# Fitting a minibinder to an archaeal glutamine amidotransferase domain

The target is an archaeal protein containing a glutamine amidotransferase domain, and the sequence shown may be only part of it.

Target sequence: MKVLIVSTCSDKLSEREFVNPIVNQISSSVEYKICNIINVEKMSSKFDKIIICGTALADNEYLLENFEWLKETKKSVLGICSGIQIIAKTFGGVIVPKKEIGIVEVKGNLFGQKKFKAYALHTNGISKLSEFEILVRSKKSVQAIKHKSKEIYGVMFHPEVRNEWVISEFIKT

Starting 80-residue binder: QKVTFEDLLNKIKDKKSKKKIAKVLKKLEKENTEEEVQLIAEMMKGFGIMTQLENGQITADELIKLIQRMQKEVKEFLNQ

The two are predicted to dock like this:
């Protein structure tokens, strides 16, 4: 199994924060490659699973990207923070102001976990999610989704920080 | 349990780097509220940047730049 790890960071310093922890978690157990968001469509065909990483609070450049290829893909995708926002937008969702930072409680059902504490770091939320099942929410916002018919997952919280089992469970799907 | 700057500093084995980072963190304690300091500490721990310094994945200067970015983000978040 081969995993494509996609950076949404506008600079390399942010990748130390948002990409490296994911690489460090999976590098001993799966074959992987890292690419920038602008190359993901070209590279995705060579991989079985795609993880779209988050980025810094002040970095909004990912909102300019178009991921129409997600509508046709048969690959499994996990979008983290900026990644869930890209996924939601691609399928007709709307990005709204919604700020959360720190440890928040989430409720619902994500990979069998119904209630847990998550690490939030975001200024944007998502809405109008008709093509998705909402898996978990904080008091303030949607925190995880799954596309109703595709193996496409998104989390707004940062599993690379806390709840690393989310990444492991995604890889098993 | 609260994450402290002392806990984070204790992960640094290189004496020169530890001294440099300690100076930055001491300045941060003076420039920020207790709540802001706690959020910055949680971000530093959460993204494993001290571990990355220990492993040679980042430099002390890169770590300092990340800490300063975290400070700016926390202040902007809390001040709206």
């Amino acid at each position: 199994m081969k995993v494509l790890i996609v950076s949404t960071c506008s600079d390399k310093l942010s990748e130390r924060e948002f990409v490296n922890p994911i690489v460090n978690q999976i590098s001993s157990s799966v074959e992987y490659k890292i690419c920038n968001i602008i190359n993901v469509e070209k590279m995705s065909s060579k991989f079985d699973k795609i993880i779209i990483c988050g980025t810094a609070l002040a970095d909004n450049e990912y909102l300019l990207e178009n991921f129409e290829w997600l509508k046709e893909t048969k690959k499994s995708v996990l979008g983290i923070c900026s990644g869930i926002q890209i996924i939601a937008k691609t399928f007709g969702g709307v990005i709204v102001p919604k700020k959360e930072i720190g440890i928040v409680e989430v409720k619902g059902n994500l990979f069998g976990q119904k209630k847990f504490k998550a690490y939030a770091l975001h200024t944007n939320g998502i809405s109008k999610l008709s093509e998705f099942e909402i898996l978990v929410r904080s008091k303030k916002s949607v925190q995880a989704i799954k596309h109703k018919s595709k193996e496409i997952y998104g989390v707004m919280f940062h599993p690379e920080v806390r709840n690393e089992w989310v990444i492991s469970e995604f890889i098993k799907t | 349990q609260k994450v402290t700057f002392e806990d984070l500093l204790n992960k640094i084995k290189d004496k020169k780097s530890k001294k440099k980072i300690a100076k930055v963190l001491k300045k941060l304690e003076k420039e920020n509220t207790e709540e802001e300091v706690q959020l910055i500490a949680e971000m530093m721990k959460g993204f494993g940047i001290m571990t990355q310094l220990e492993n040679g994945q980042i430099t002390a200067d890169e770590l300092i730049k990340l800490i300063q970015r975290m400070q700016k983000e926390v202040k902007e978040f809390l001040n709206q």

The site combines a largely polar stretch of the target, from D11 to N24, with hydrophobic side chains such as L57, I101, Y119, L121 and V161. The binder meets it mainly through helices 3 to 5. Nothing here is measured in a laboratory: both structures and outcomes are computed predictions. Each step makes substitutions in the template, the best binder so far.

## 1. What do M43E, M44H and K45F do in helix 3?

They are predicted to boost binding and enter the template. Binder position 43 leaves target L121 for Y119, V161 and the like-charged E17. The binder's F45 grazes target R162, while position 44 makes no lasting contact.

Neighbours shift too: binder E42 gains a hydrogen bond to the target's I103 backbone, and binder F47 exchanges target E17, F18 and Y119 for E164. This rearrangement may outweigh the charge repulsion.

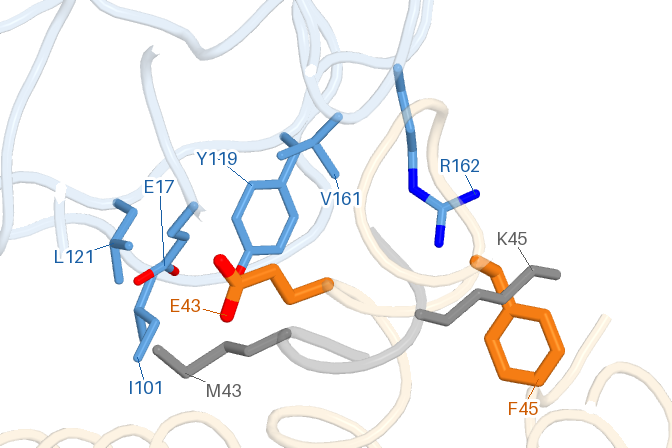
M43E and K45F near target E17, Y119, L121 and R162, with old side chains gray, new ones orange and target residues blue. Only one of the repeated predictions is pictured each time, with dashes for its possible hydrogen bonds; the text follows the consensus of the predictions, so the two can differ.

## 2. How does the binder take G46N, R69L and V74E?

It is far less likely to bind, by the model, and cannot be placed reliably. In the template, R69 hydrogen-bonds to target S14 and forms a salt bridge with target E17; leucine can do neither. The other substitutions put polar groups beside the target's hydrophobic V161 and I101, which may also contribute.

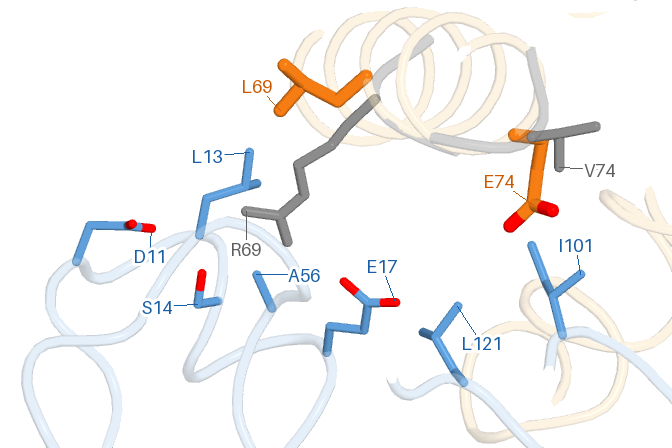
R69L and V74E, overlaid on the template's pose, near target S14, E17 and I101.

## 3. What follows from E42M, E43S and E73Y?

Predicted binding is about unchanged, so the template stays. Binder M42 still touches target I103 but loses the hydrogen bond, and position 73 remains against target L57. Serine at 43 removes a charge near target E17 but hardly reaches target Y119 and V161. Relief of repulsion may offset the lost contacts.

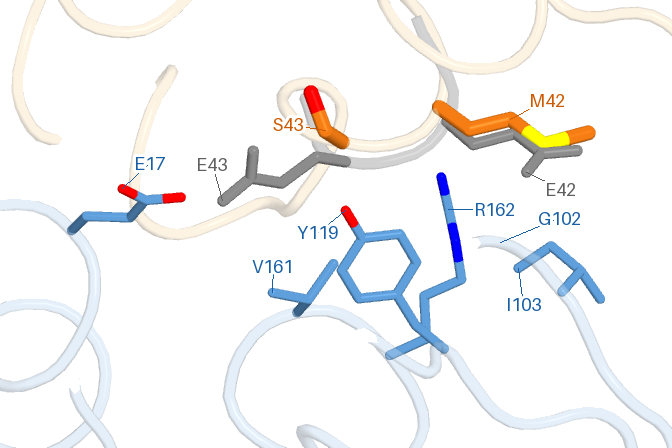
E42M and E43S beside target E17, I103, Y119 and V161.

## 4. How do M70Y and F77N fare in helix 5?

The variant is predicted to bind worse. Binder Y70 gains a hydrogen bond to target Y119 but leaves I101, while binder N77 gains a backbone hydrogen bond to target K99 but leaves E100. Binder R69 switches its salt bridge from target E17 to D11, and binder E42 loses its hydrogen bond. The new interactions apparently fail to repay the old.

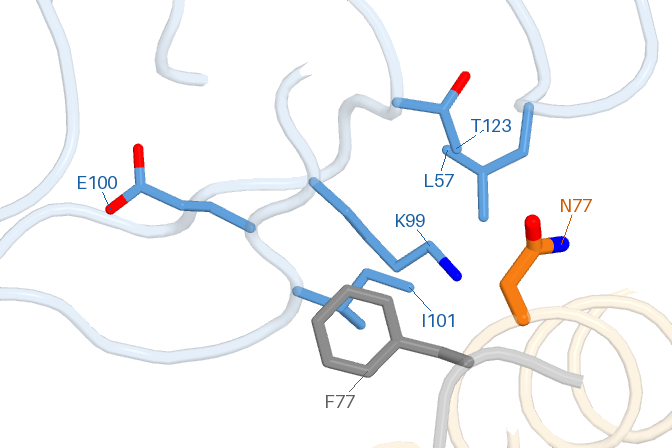
F77N beside target K99, E100 and I101.

## 5. What happens with Q57S, E62S and K65R?

Predicted binding falls sharply, and no dependable complex emerges. The template's Q57 hydrogen-bonds to target N24, and its E62 pairs with target R16. Serine is probably too short for either role and lacks the charge for the second. Binder K65 only brushes target L13, though its substitution cannot be cleared of blame.

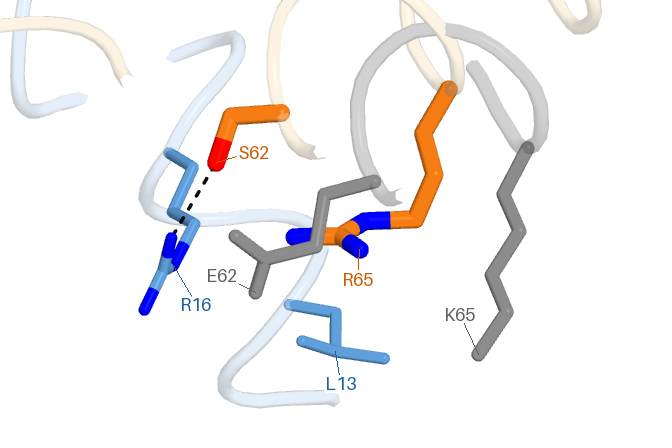
E62S and K65R near target L13 and R16.

## 6. Where do F45Y, G48H and L66V lead?

Together they are predicted to diminish binding. Binder H48 reaches target P21, V161 and E164, hydrogen-bonding to the last, while positions 45 and 66 keep their partners. However, binder E42, E43 and F47 each lose an interaction. Filling the space beside a loop glycine may displace the adjoining helix.

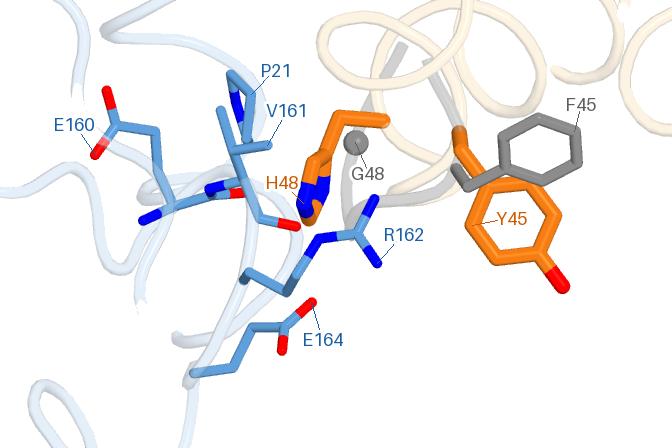
G48H and F45Y near target P21, V161, R162 and E164.

## 7. What comes of pairing L66I with R69L?

By the model, binding becomes much less likely, with no trustworthy placement. The template's L66 rests against target L13 and E17, and isoleucine preserves its hydrophobic character. R69L again removes the polar links to target S14 and E17, making it the likelier cause, although it is not tested alone.

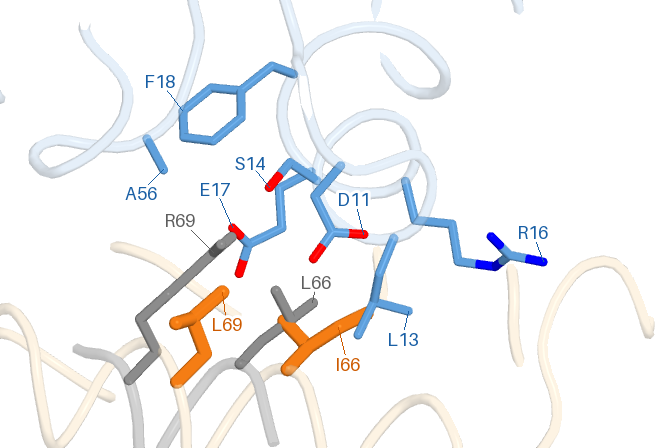
R69L and L66I beside target D11, L13, S14 and E17.

## 8. How do I40V, F47K and M70D change things?

This design is predicted to bind better and becomes the template. Binder K47 forms a salt bridge with target E17 and lies against target F18, P21, E160 and V161. Lysine plausibly suits this spot because its hydrocarbon stem can pack while its tip meets an acid.

That may compensate for binder D70, which gives up target I101 and L121 and sits near E17's negative charge. Binder V40 stays off the interface, but neighbouring L39 gains a backbone hydrogen bond to target Y119.

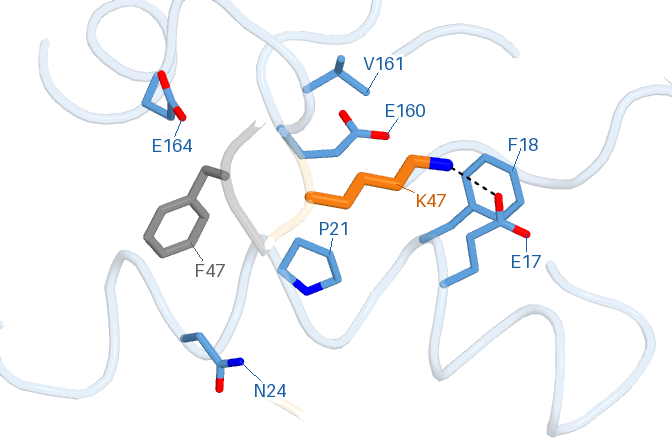
F47K among target E17, F18, P21, E160 and V161.

## 9. What is the effect of L66N, F77L and L78Q?

Modelled binding is far worse, and the binder's position becomes uncertain. The template's L66 meets target L13 and E17, its F77 covers target K99 to I101 and T123, and its L78 skims I101. Turning two leucines polar while shrinking the phenylalanine may strip too much hydrophobic surface from helix 5.

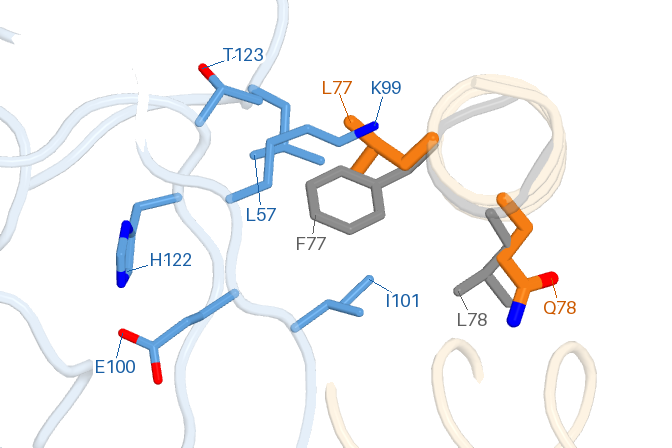
F77L and L78Q, overlaid on the template's pose, near target K99, I101 and T123.

## 10. What about L66I together with F77A?

The pair is predicted to boost binding and is carried forward. Binder I66 keeps target L13 and E17 as partners. Alanine at 77 gives up the ring's packing, but makes a backbone hydrogen bond to target K99. Binder E73 now settles against target L57 and A58, and binder E62 against target L13, suggesting a better-seated helix. Isoleucine's acceptability here also strengthens the case against R69L in step 7.

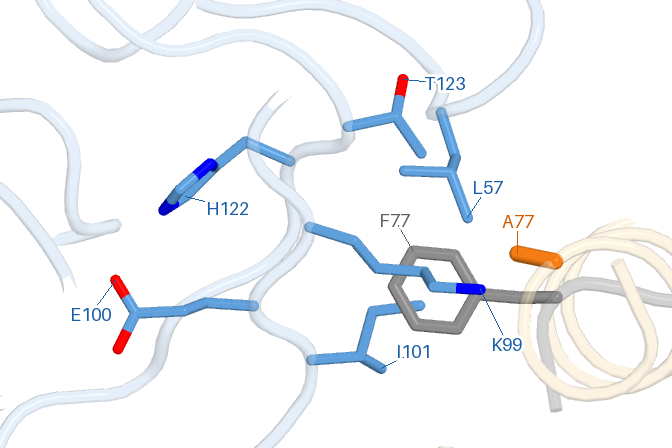
F77A near target L57, K99, E100 and I101.

## 11. How does the design respond to E6K, L39D and I66L?

It is less likely to bind, by the model. Binder D39 still touches target I101 but loses the backbone hydrogen bond to target Y119. Position 66 keeps its partners, and position 6 has none. Binder K47 loses its salt bridge with target E17 and its contact with P21, a plausible cost even though binder I49 now reaches E17.

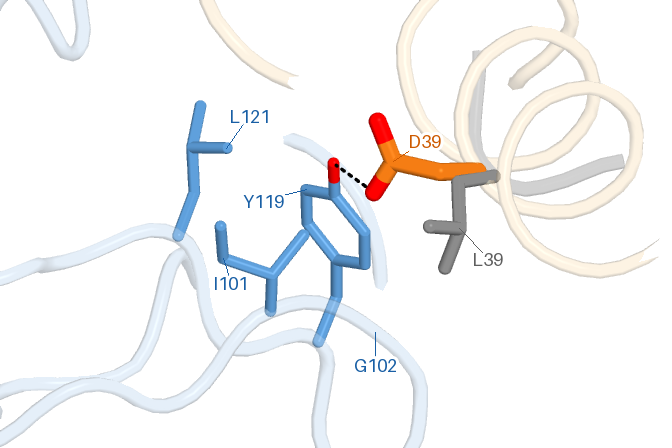
L39D beside target I101, Y119 and L121.

## 12. What do E6K, D61E and L63Y bring?

Predicted binding improves, and all three join the template. None holds a stable contact with the target before or after, and binder H44 loses a contact with target E17. The contacts do not explain this gain.

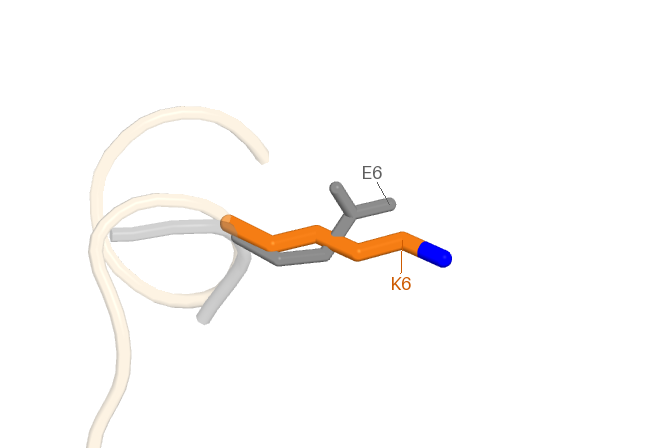
E6K, with no target residue near enough to draw.

## 13. How do Q57E, I58A and E62V play out?

They are predicted to diminish binding greatly, leaving no convincing arrangement of the two proteins. The template holds target R16 through packing from I58 and a salt bridge from E62. Alanine shortens the first side chain and valine removes the second's charge, probably loosening that grip. Q57E may also disturb the hydrogen bond to target N24.

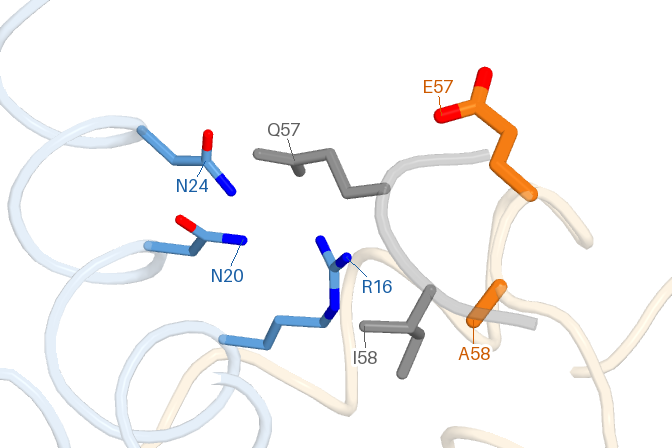
Q57E and I58A, overlaid on the template's pose, near target R16, N20 and N24.

## 14. What results from K47A, E73K and L78M?

The variant is predicted to bind far worse. Binder A47 loses the salt bridge to target E17 and only grazes V161. Binder K73 abandons target L57 and A58, including a hydrogen bond to the L57 backbone, and binder M78 leaves target I101. With all three positions disengaging, the cost cannot be apportioned.

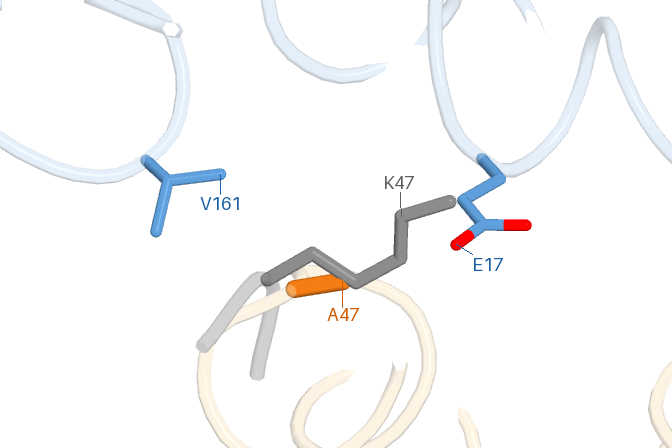
K47A near target E17 and V161, with the old binder overlaid on the new pose.

## 15. What changes with E42D, I58A and R69I?

The model finds binding far less likely and settles on no reliable complex. Isoleucine cannot reproduce binder R69's salt bridges to target D11 and E17 or its hydrogen bond to S14. I58A again trims a side chain lying against target R16. Binder E42 touches the target only lightly, so shortening it may matter less.

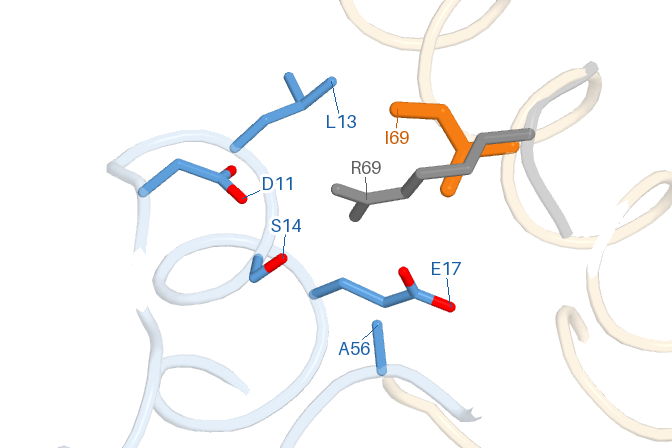
R69I, overlaid on the template's pose, near target D11, S14 and E17.

## What does this target want from a binder?

The best design comes from step 12 and is predicted to bind far better than the start. It carries E6K, I40V, M43E, M44H, K45F, F47K, D61E, L63Y, L66I, M70D and F77A.

Final sequence: QKVTFKDLLNKIKDKKSKKKIAKVLKKLEKENTEEEVQLVAEEHFGKGIMTQLENGQITAEEYIKIIQRDQKEVKEALNQ

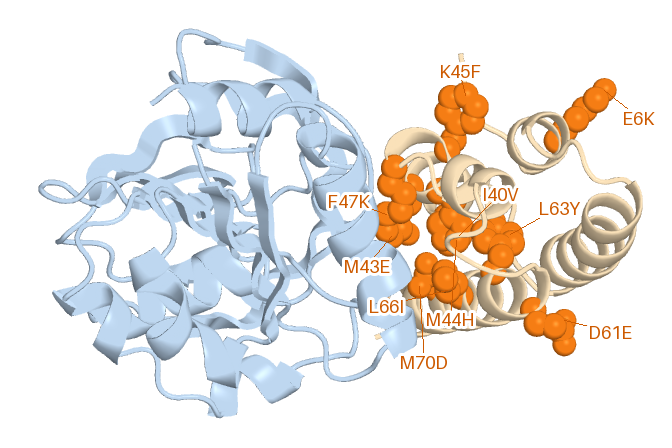
The final complex, with the target pale blue, the binder pale orange and side chains differing from the start as orange spheres.

Because the substitutions come in groups, individual preferences are inferred. The predictions favor long, positive binder side chains, K47 and R69, around target E17. They also favor a hydrophobic I58 and an acidic E62 at target R16, and an aliphatic residue such as I66 at target L13.

Binder Q52, Q57 and E73 supply hydrogen bonds to target N20, N24 and the L57 backbone, respectively, while binder L39 and L78 cover target I101. Binder position 77 can be small, and acids at 43 and 70 are tolerated.

The predictions disfavor combinations that make binder position 69 hydrophobic, remove the charge at 47 or 62, shorten 58, reverse the charge at 73, or turn the hydrophobic residues at 39, 66 and 78 polar.